Interviewer: The starting design is an 83-residue minibinder against a PIN family toxin from a Prevotellaceae toxin-antitoxin system.

Target: MKLFLDTNVLIDFILERPQFYNAAAMIVSYAFEKKVSICVSSLSLVTANFICIERCSMPIDVFRRKIDFLRNFMEVCSVDSSDIYHSYDLEWKDFEDGVQYYSAIRSGADYLVTRNAKDFEKSDIEVVSTDEACALL

Starting design: SNLTAEELAELAERLGEEFRAAAERGAPAAELERIYDQFRRAVLEATLKSDDPDSPRLRRLKRILPANRKILDAAIEEERRRQ

Structure prediction before any mutation:
């Protein structure tokens, strides 16, 4: 089973956000144990870098250490030009969500994991909350 | 968590011992699974916070992880066979 984590789920884990960390950490724990595969888009890493370091003042070396650890078992899916062009056709409120959606489709993930499934309307991939993803583990 | 990497490694070692003791007692699979989940989480967090994630201590904990998983899986299977 392969889970594509949206940018917010990745950030929730890295920042240990109290309301969201436990579900994200369970998913990451199963991936750490090699029981599931997880992936994020390369765009999610760029956004996580900005949010965690610039917005939330995480020390750069702490962020780097967390990413270096996650790279041992978390796949980073490329964002292709086709993902960008298809996202324009979706006309979703958040353009980044569209890019993530097509990156997830192209990655062959079984599920797209997000805090808010309604942000990914009309999905050709099954979209689940972090709690629903935990129930699949 | 507010625990240091060293404190998390100590917690992971204690949870690993608790898991093995419960398995030796023949504890229910649900209890073993609860302790194992806490153990896995502590190993993950100790490794994430460590300045040396490949230290002998953390390497040992990472080896114990699959060993305890085998014990858990065997206990779950045995309980299923009895039902």
């Amino acid at each position: 089973m392969k889970l594509f984590l949206d940018t917010n789920v990745l950030i929730d884990f890295i920042l240990e956000r109290p309301q969201f960390y436990n579900a994200a950490a369970m998913i990451v724990s199963y991936a750490f144990e090699k029981k599931v595969s997880i992936c994020v888009s390369s765009l999610s890493l760029v956004t996580a870098n900005f949010i965690c370091i610039e917005r939330c003042s995480m020390p750069i070396d702490v962020f780097r250490r967390k990413i270096d650890f996650l790279r041992n078992f978390m796949e980073v899916c490329s964002v292709d030009s086709s993902d960008i062009y298809h996202s324009y056709d979706l006309e979703w409120k958040d353009f980044e969500d569209g890019v993530q959606y097509y990156s997830a489709i192209r990655s062959g993930a079984d599920y797209l994991v997000t805090r808010n499934a309604k942000d990914f309307e009309k999905s050709d991939i099954e979209v689940v909350s972090t709690d629903e993803a935990c129930a699949l583990l | 968590s507010n625990l240091t990497a060293e404190e998390l490694a100590e917690l992971a070692e204690r949870l690993g011992e608790e898991f093995r003791a419960a398995a030796e007692r023949g504890a229910p699979a649900a209890e073993l699974e609860r302790i194992y989940d806490q153990f896995r989480r502590a190993v993950l967090e100790a490794t994430l916070k460590s300045d040396d994630p490949d230290s002998p201590r953390l390497r040992r904990l990472k080896r114990i992880l699959p060993a305890n998983r085998k014990i858990l899986d065997a206990a779950i299977e045995e309980e299923r066979r009895r039902q």

How does it sit?

Designer: Its second helix lays Val43, Leu44, Thr47 and Leu48 across a hydrophobic patch around the target's Phe13, Phe32 and Phe69, joined by Leu65 from the third helix. Nearby, binder Tyr36, Arg40 and Arg69 converge on target Glu33. All structures and outcomes here are computed predictions, not laboratory measurements.

Interviewer: What does E45T+L65F do to the binder?

Designer: It brings a large predicted loss. Binder Glu45 originally hydrogen-bonds to target Tyr21, and Leu65 rests on target Phe32. The candidate cannot be placed reliably, and either mutation could be responsible.

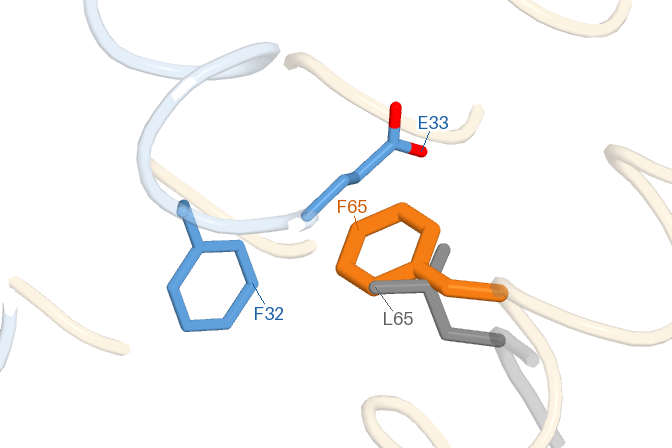
L65F beside target Phe32 and Glu33, with the old side chain gray, the new one orange and target residues blue. Each close-up shows one of several predicted models, with close polar atoms joined by dashes; the text follows the consensus of the predictions, so the two can differ.

Interviewer: And E45D alone?

Designer: It scores below the start. Aspartate keeps the charge but is one carbon shorter, so it may not reach target Tyr21, though its placement is uncertain.

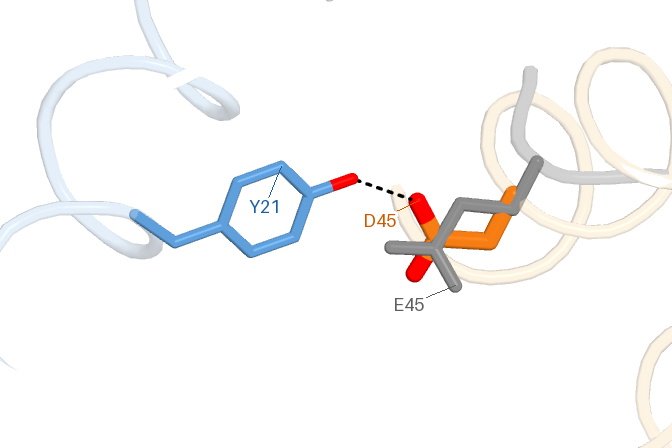
E45D beside target Tyr21.

Interviewer: How about L44N+K49E?

Designer: The predicted effect is negative. Binder Leu44 nestles among target Phe13, Val28, Ser29, Phe32 and Phe69, whereas Lys49 only grazes target Glu16. Polar asparagine seems ill suited to that greasy site, but no clear binding mode emerges, and the charge reversal may contribute.

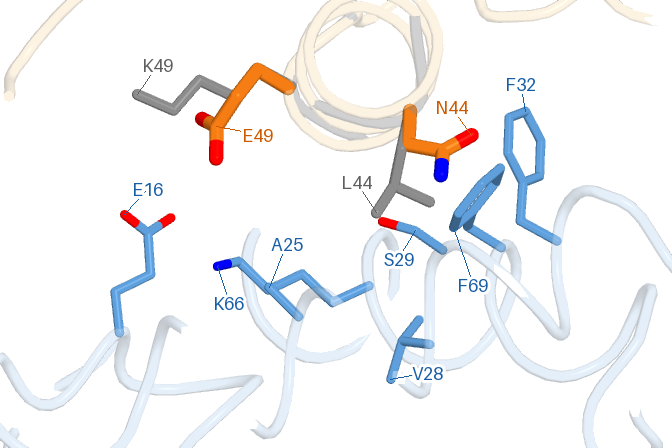
L44N+K49E overlaid on the earlier pose, near target Glu16, Phe32 and Phe69.

Interviewer: What happens with R69V?

Designer: It is a far poorer predicted binder. Arginine forms a salt bridge with target Glu33, despite lying near the like-charged target Lys35. Valine cannot supply that bridge, which may explain why the candidate finds no dependable position.

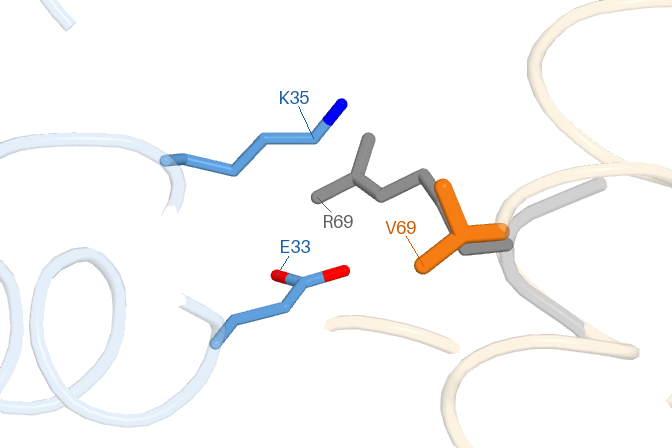
R69V overlaid on the earlier pose, with target Glu33 and Lys35.

Interviewer: And L65P?

Designer: That scores far below the start, with its docking unresolved. Proline removes the leucine covering target Phe32 and, lacking a backbone amide hydrogen, probably distorts the third helix.

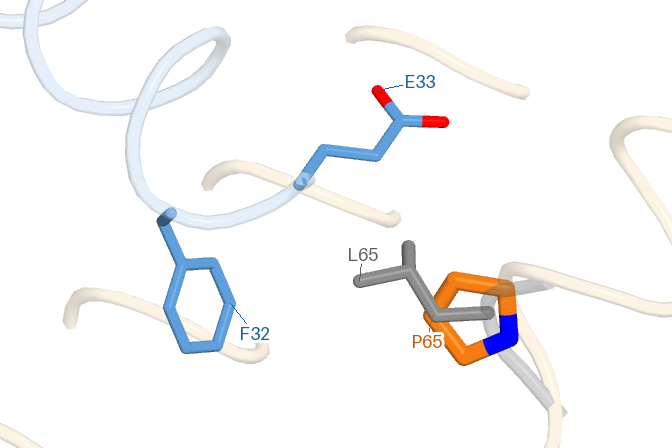
L65P superimposed on the earlier pose, with target Phe32 and Glu33.

Interviewer: What about S50K?

Designer: It gives a predicted loss. This loop serine only brushes target Arg65. Lysine might repel that arginine, but without a trustworthy structure the cause stays open.

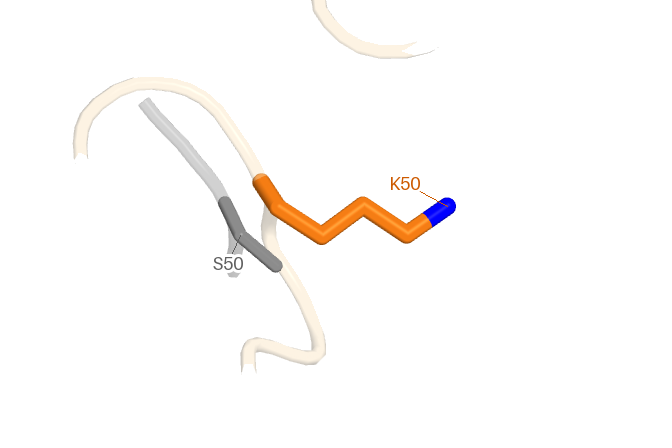
S50K, with no target residue close enough to draw.

Interviewer: How does R40S+L44I fare?

Designer: The predicted effect is strongly negative, and the fit is uncertain. Binder Arg40 lies along target Ser29 and Tyr30 and pairs with target Glu33, a job serine is too short and uncharged to do. Isoleucine also reshapes the central hydrophobic contact, so neither mutation takes the blame alone.

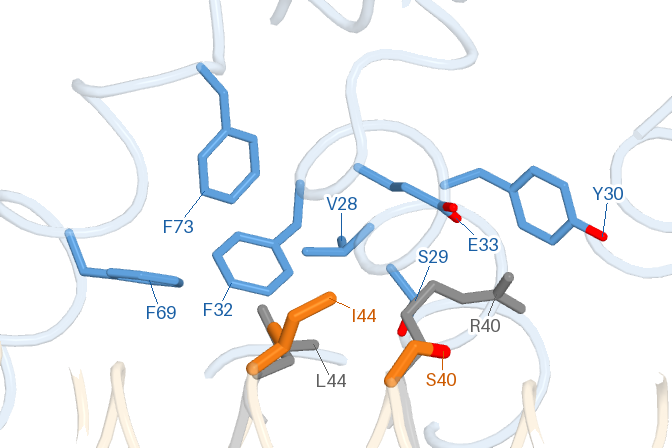
R40S+L44I overlaid on the earlier pose, near target Tyr30, Phe32 and Glu33.

Interviewer: And D37E+R41K?

Designer: A large predicted loss, although both charges are preserved. Binder Asp37 skims target Tyr30, while Arg41 hydrogen-bonds to target Asn22 and leans on target Ala25. Side-chain shape may matter, but the new contacts are too uncertain to tell.

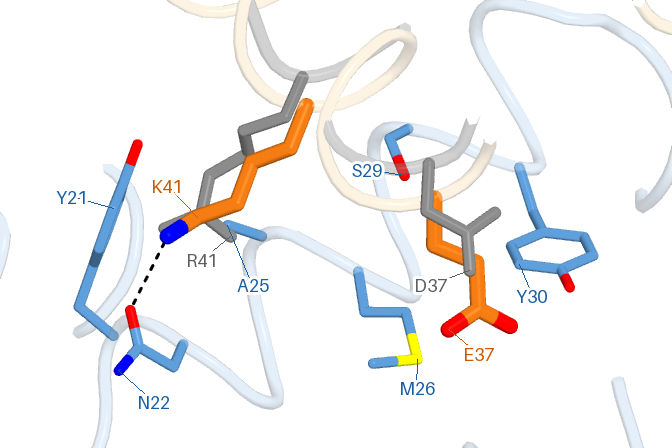
D37E+R41K near target Asn22, Ala25 and Tyr30.

Interviewer: What does D73F do?

Designer: It scores far below the start and has no settled placement. The aspartate hardly meets target Lys35. Losing a charge attraction could hurt, but so faint a contact doesn't explain so large a drop.

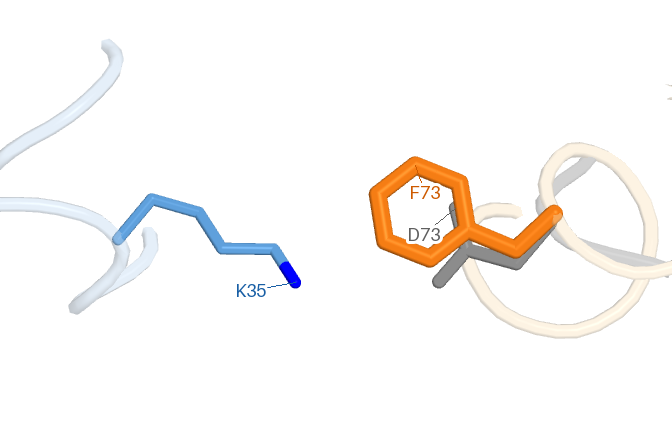
D73F superimposed on the earlier pose, with target Lys35.

Interviewer: How about V43I+L44W?

Designer: This is a much poorer predicted binder. Both original residues press against target Phe32, and both replacements are bigger. Crowding is plausible, though no reliable structure confirms it.

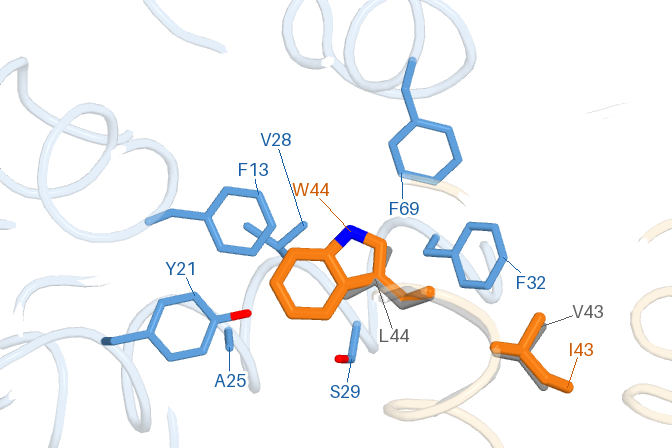
V43I+L44W overlaid on the earlier pose, near target Phe13, Phe32 and Phe69.

Interviewer: And L44F?

Designer: It is a predicted gain and becomes the best design so far. Phenylalanine meets the same five target residues as leucine, and its ring may suit their three aromatic side chains. Binder Arg40 gains a hydrogen bond to target Tyr30, and Thr47 reaches target Phe32, while some contacts go, including binder Ser1's backbone bond to target Glu16.

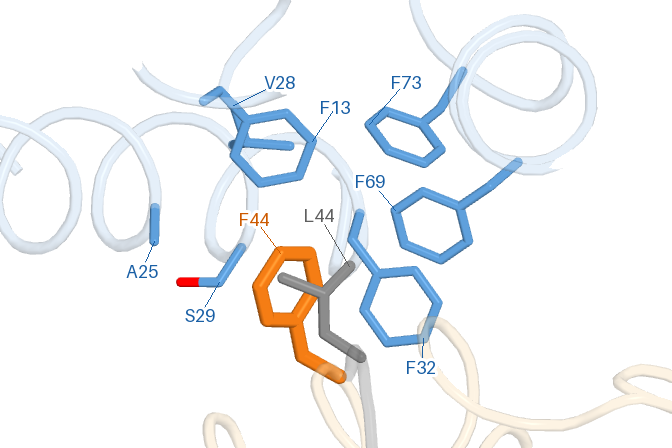
L44F among target Phe13, Val28, Ser29, Phe32 and Phe69.

Interviewer: What does Y36H do on that background?

Designer: The predicted effect is positive, so it is carried forward too. Histidine keeps tyrosine's hydrogen bond and packing with target Glu33. The smaller ring may let its neighbours settle closer, since binder Leu65 now also meets that glutamate and Arg40 again lies against target Ser29.

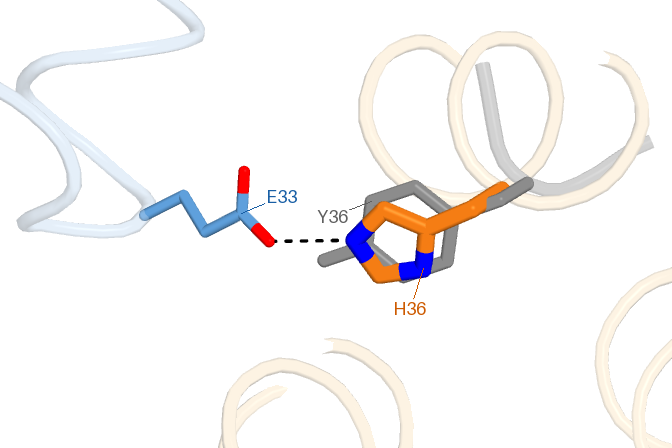
Y36H beside target Glu33.

Interviewer: And E33K, at the binder's own Glu33?

Designer: It scores about level with the best design so far and is not kept. The glutamate has no consistent partner, and lysine only grazes target Tyr30 and Leu137, which suggests a peripheral position.

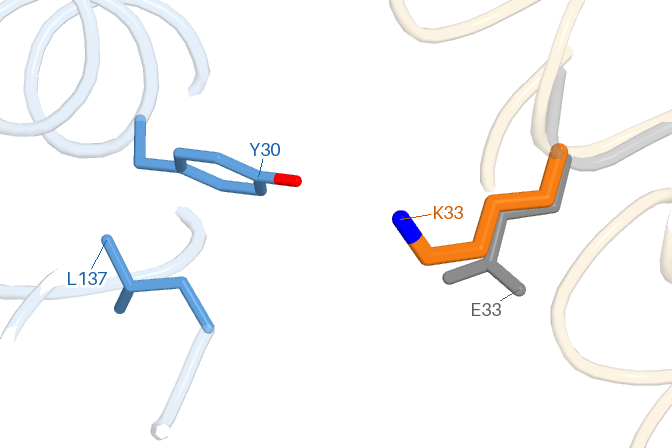
E33K near target Tyr30 and Leu137.

Interviewer: How does L65K fare?

Designer: It is a far poorer predicted binder, with no reliable placement. Leucine rests against target Phe32 and Glu33. Lysine could in principle pair with the glutamate, but probably covers the phenylalanine less well.

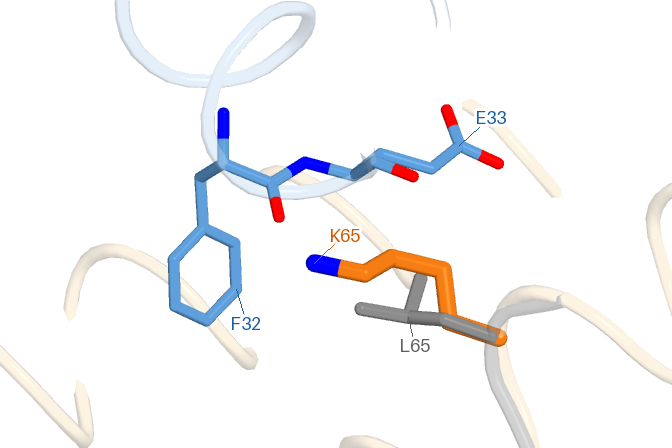
L65K overlaid on the earlier pose, with target Phe32 and Glu33.

Interviewer: What about E33K+R41V?

Designer: That is a large predicted loss, even though binder Lys33 now hydrogen-bonds to target Tyr30. In this background binder Arg41 lightly touches target Tyr21, Asn22, Ala25 and Met26, while valine skims target Met26 and Ser29. Since E33K alone is about neutral, the loss points to valine in this setting, or to the combination.

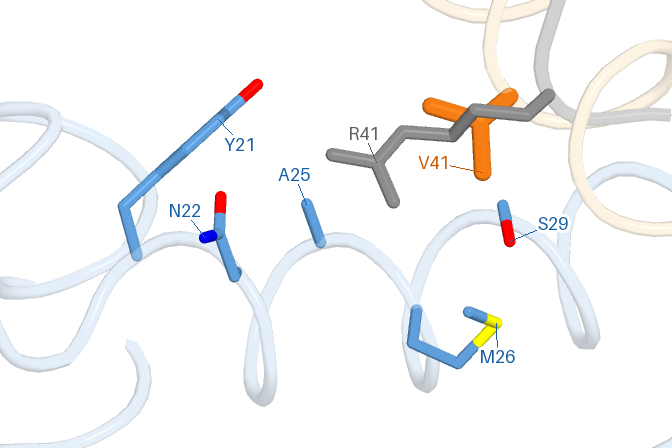
R41V near target Tyr21, Asn22, Ala25, Met26 and Ser29.

Interviewer: And H36K?

Designer: The predicted effect is roughly neutral, so histidine stays. Lysine trades the hydrogen bond and packing with target Glu33 for a salt bridge, while binder Glu45 loses its bond to target Tyr21. These changes may cancel out.

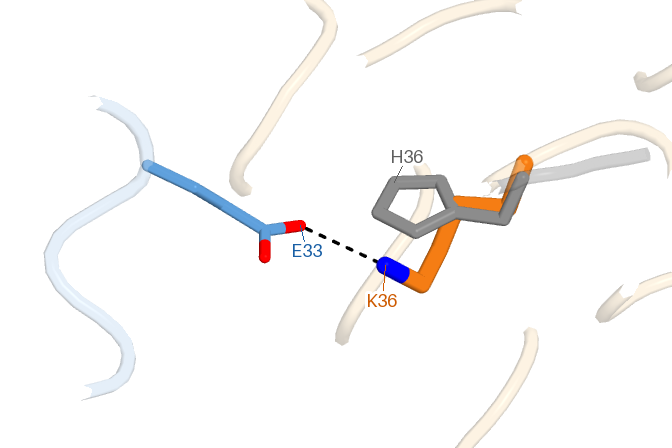
H36K beside target Glu33.

Interviewer: What happens with L48Q?

Designer: It scores far below the best design so far. Leucine sits against target Phe69, and a polar amide probably suits that surface poorly, though where the glutamine ends up is unclear.

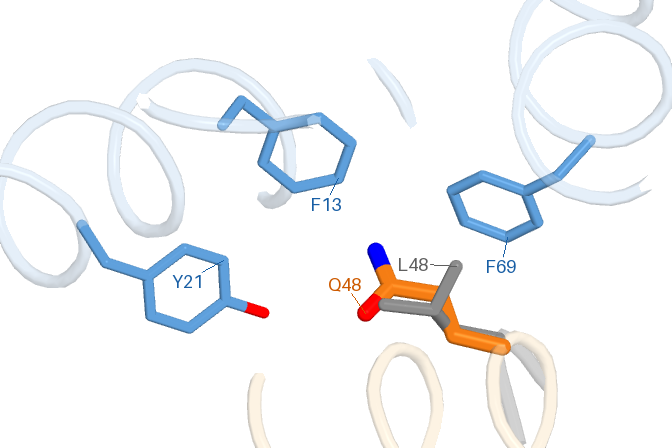
L48Q superimposed on the earlier pose, with target Phe13, Tyr21 and Phe69.

Interviewer: How about R40Y?

Designer: It is a poorer predicted binder. Tyrosine lies against target Ser29, Glu33 and Lys35, but gives up arginine's salt bridge to Glu33 and hydrogen bonds to target Ser29 and Tyr30. Two binder contacts with target Phe32 also disappear. A new salt bridge between binder Asp37 and target Lys35 apparently cannot compensate.

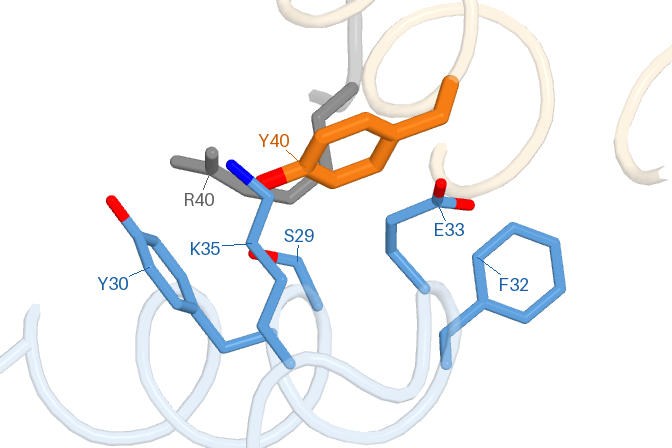
R40Y near target Ser29, Tyr30, Glu33 and Lys35.

Interviewer: And R41V+F44L?

Designer: That gives a predicted gain, and both mutations are kept. The restored leucine meets the same five target residues as phenylalanine, and valine replaces arginine's faint contacts with light touches on target Ala25 and Ser29. Binder Ser1 regains its backbone bond to target Glu16, and binder Asp37 and Glu45 settle against target Met26 and Tyr21, although a few other contacts go. Valine was part of a large loss alongside binder Lys33 and Phe44, so its effect seems to depend on its neighbours, and neither mutation earns the credit alone.

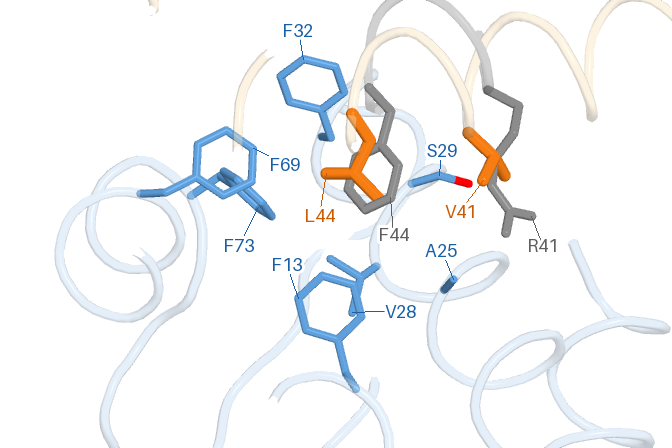
R41V+F44L near target Phe13, Ala25, Ser29, Phe32 and Phe69.

Interviewer: Which design comes out best overall?

Designer: That last candidate, which differs from the start by Y36H+R41V. It is a far better predicted binder than the start, with a confidently modelled interface.

Final design: SNLTAEELAELAERLGEEFRAAAERGAPAAELERIHDQFRVAVLEATLKSDDPDSPRLRRLKRILPANRKILDAAIEEERRRQ

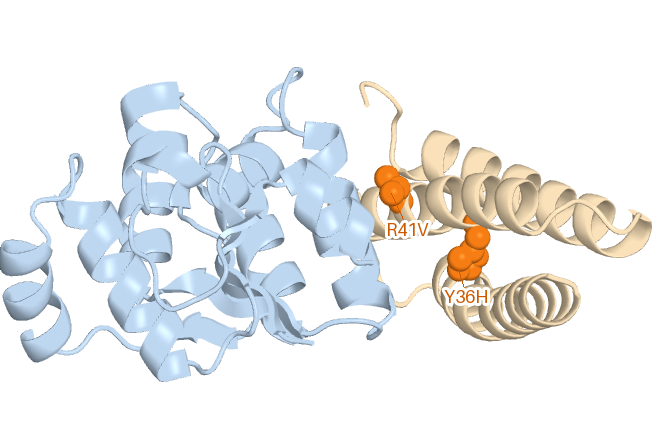
The final complex, with the target pale blue, the binder pale orange, and the changed side chains, His36 and Val41, as orange spheres.

Interviewer: So what does this target want from a binder?

Designer: The predictions favor well-fitted hydrophobic cover for target Phe13, Phe32 and Phe69. That means leucine or phenylalanine at binder position 44, depending on its neighbours, and leucines at 48 and 65, supported by Val43 and Thr47. Around target Glu33, they favor arginines at binder positions 40 and 69, with histidine or lysine at 36. Glutamate at binder position 45 appears to have the reach for target Tyr21, and valine at 41 is favored only in the candidate with Leu44.

They argue against polar or charged side chains on the hydrophobic patch, proline at binder position 65, and removing either arginine that pairs with target Glu33. Even the rim needs care, since S50K and D73F bring predicted losses at positions that scarcely meet the target.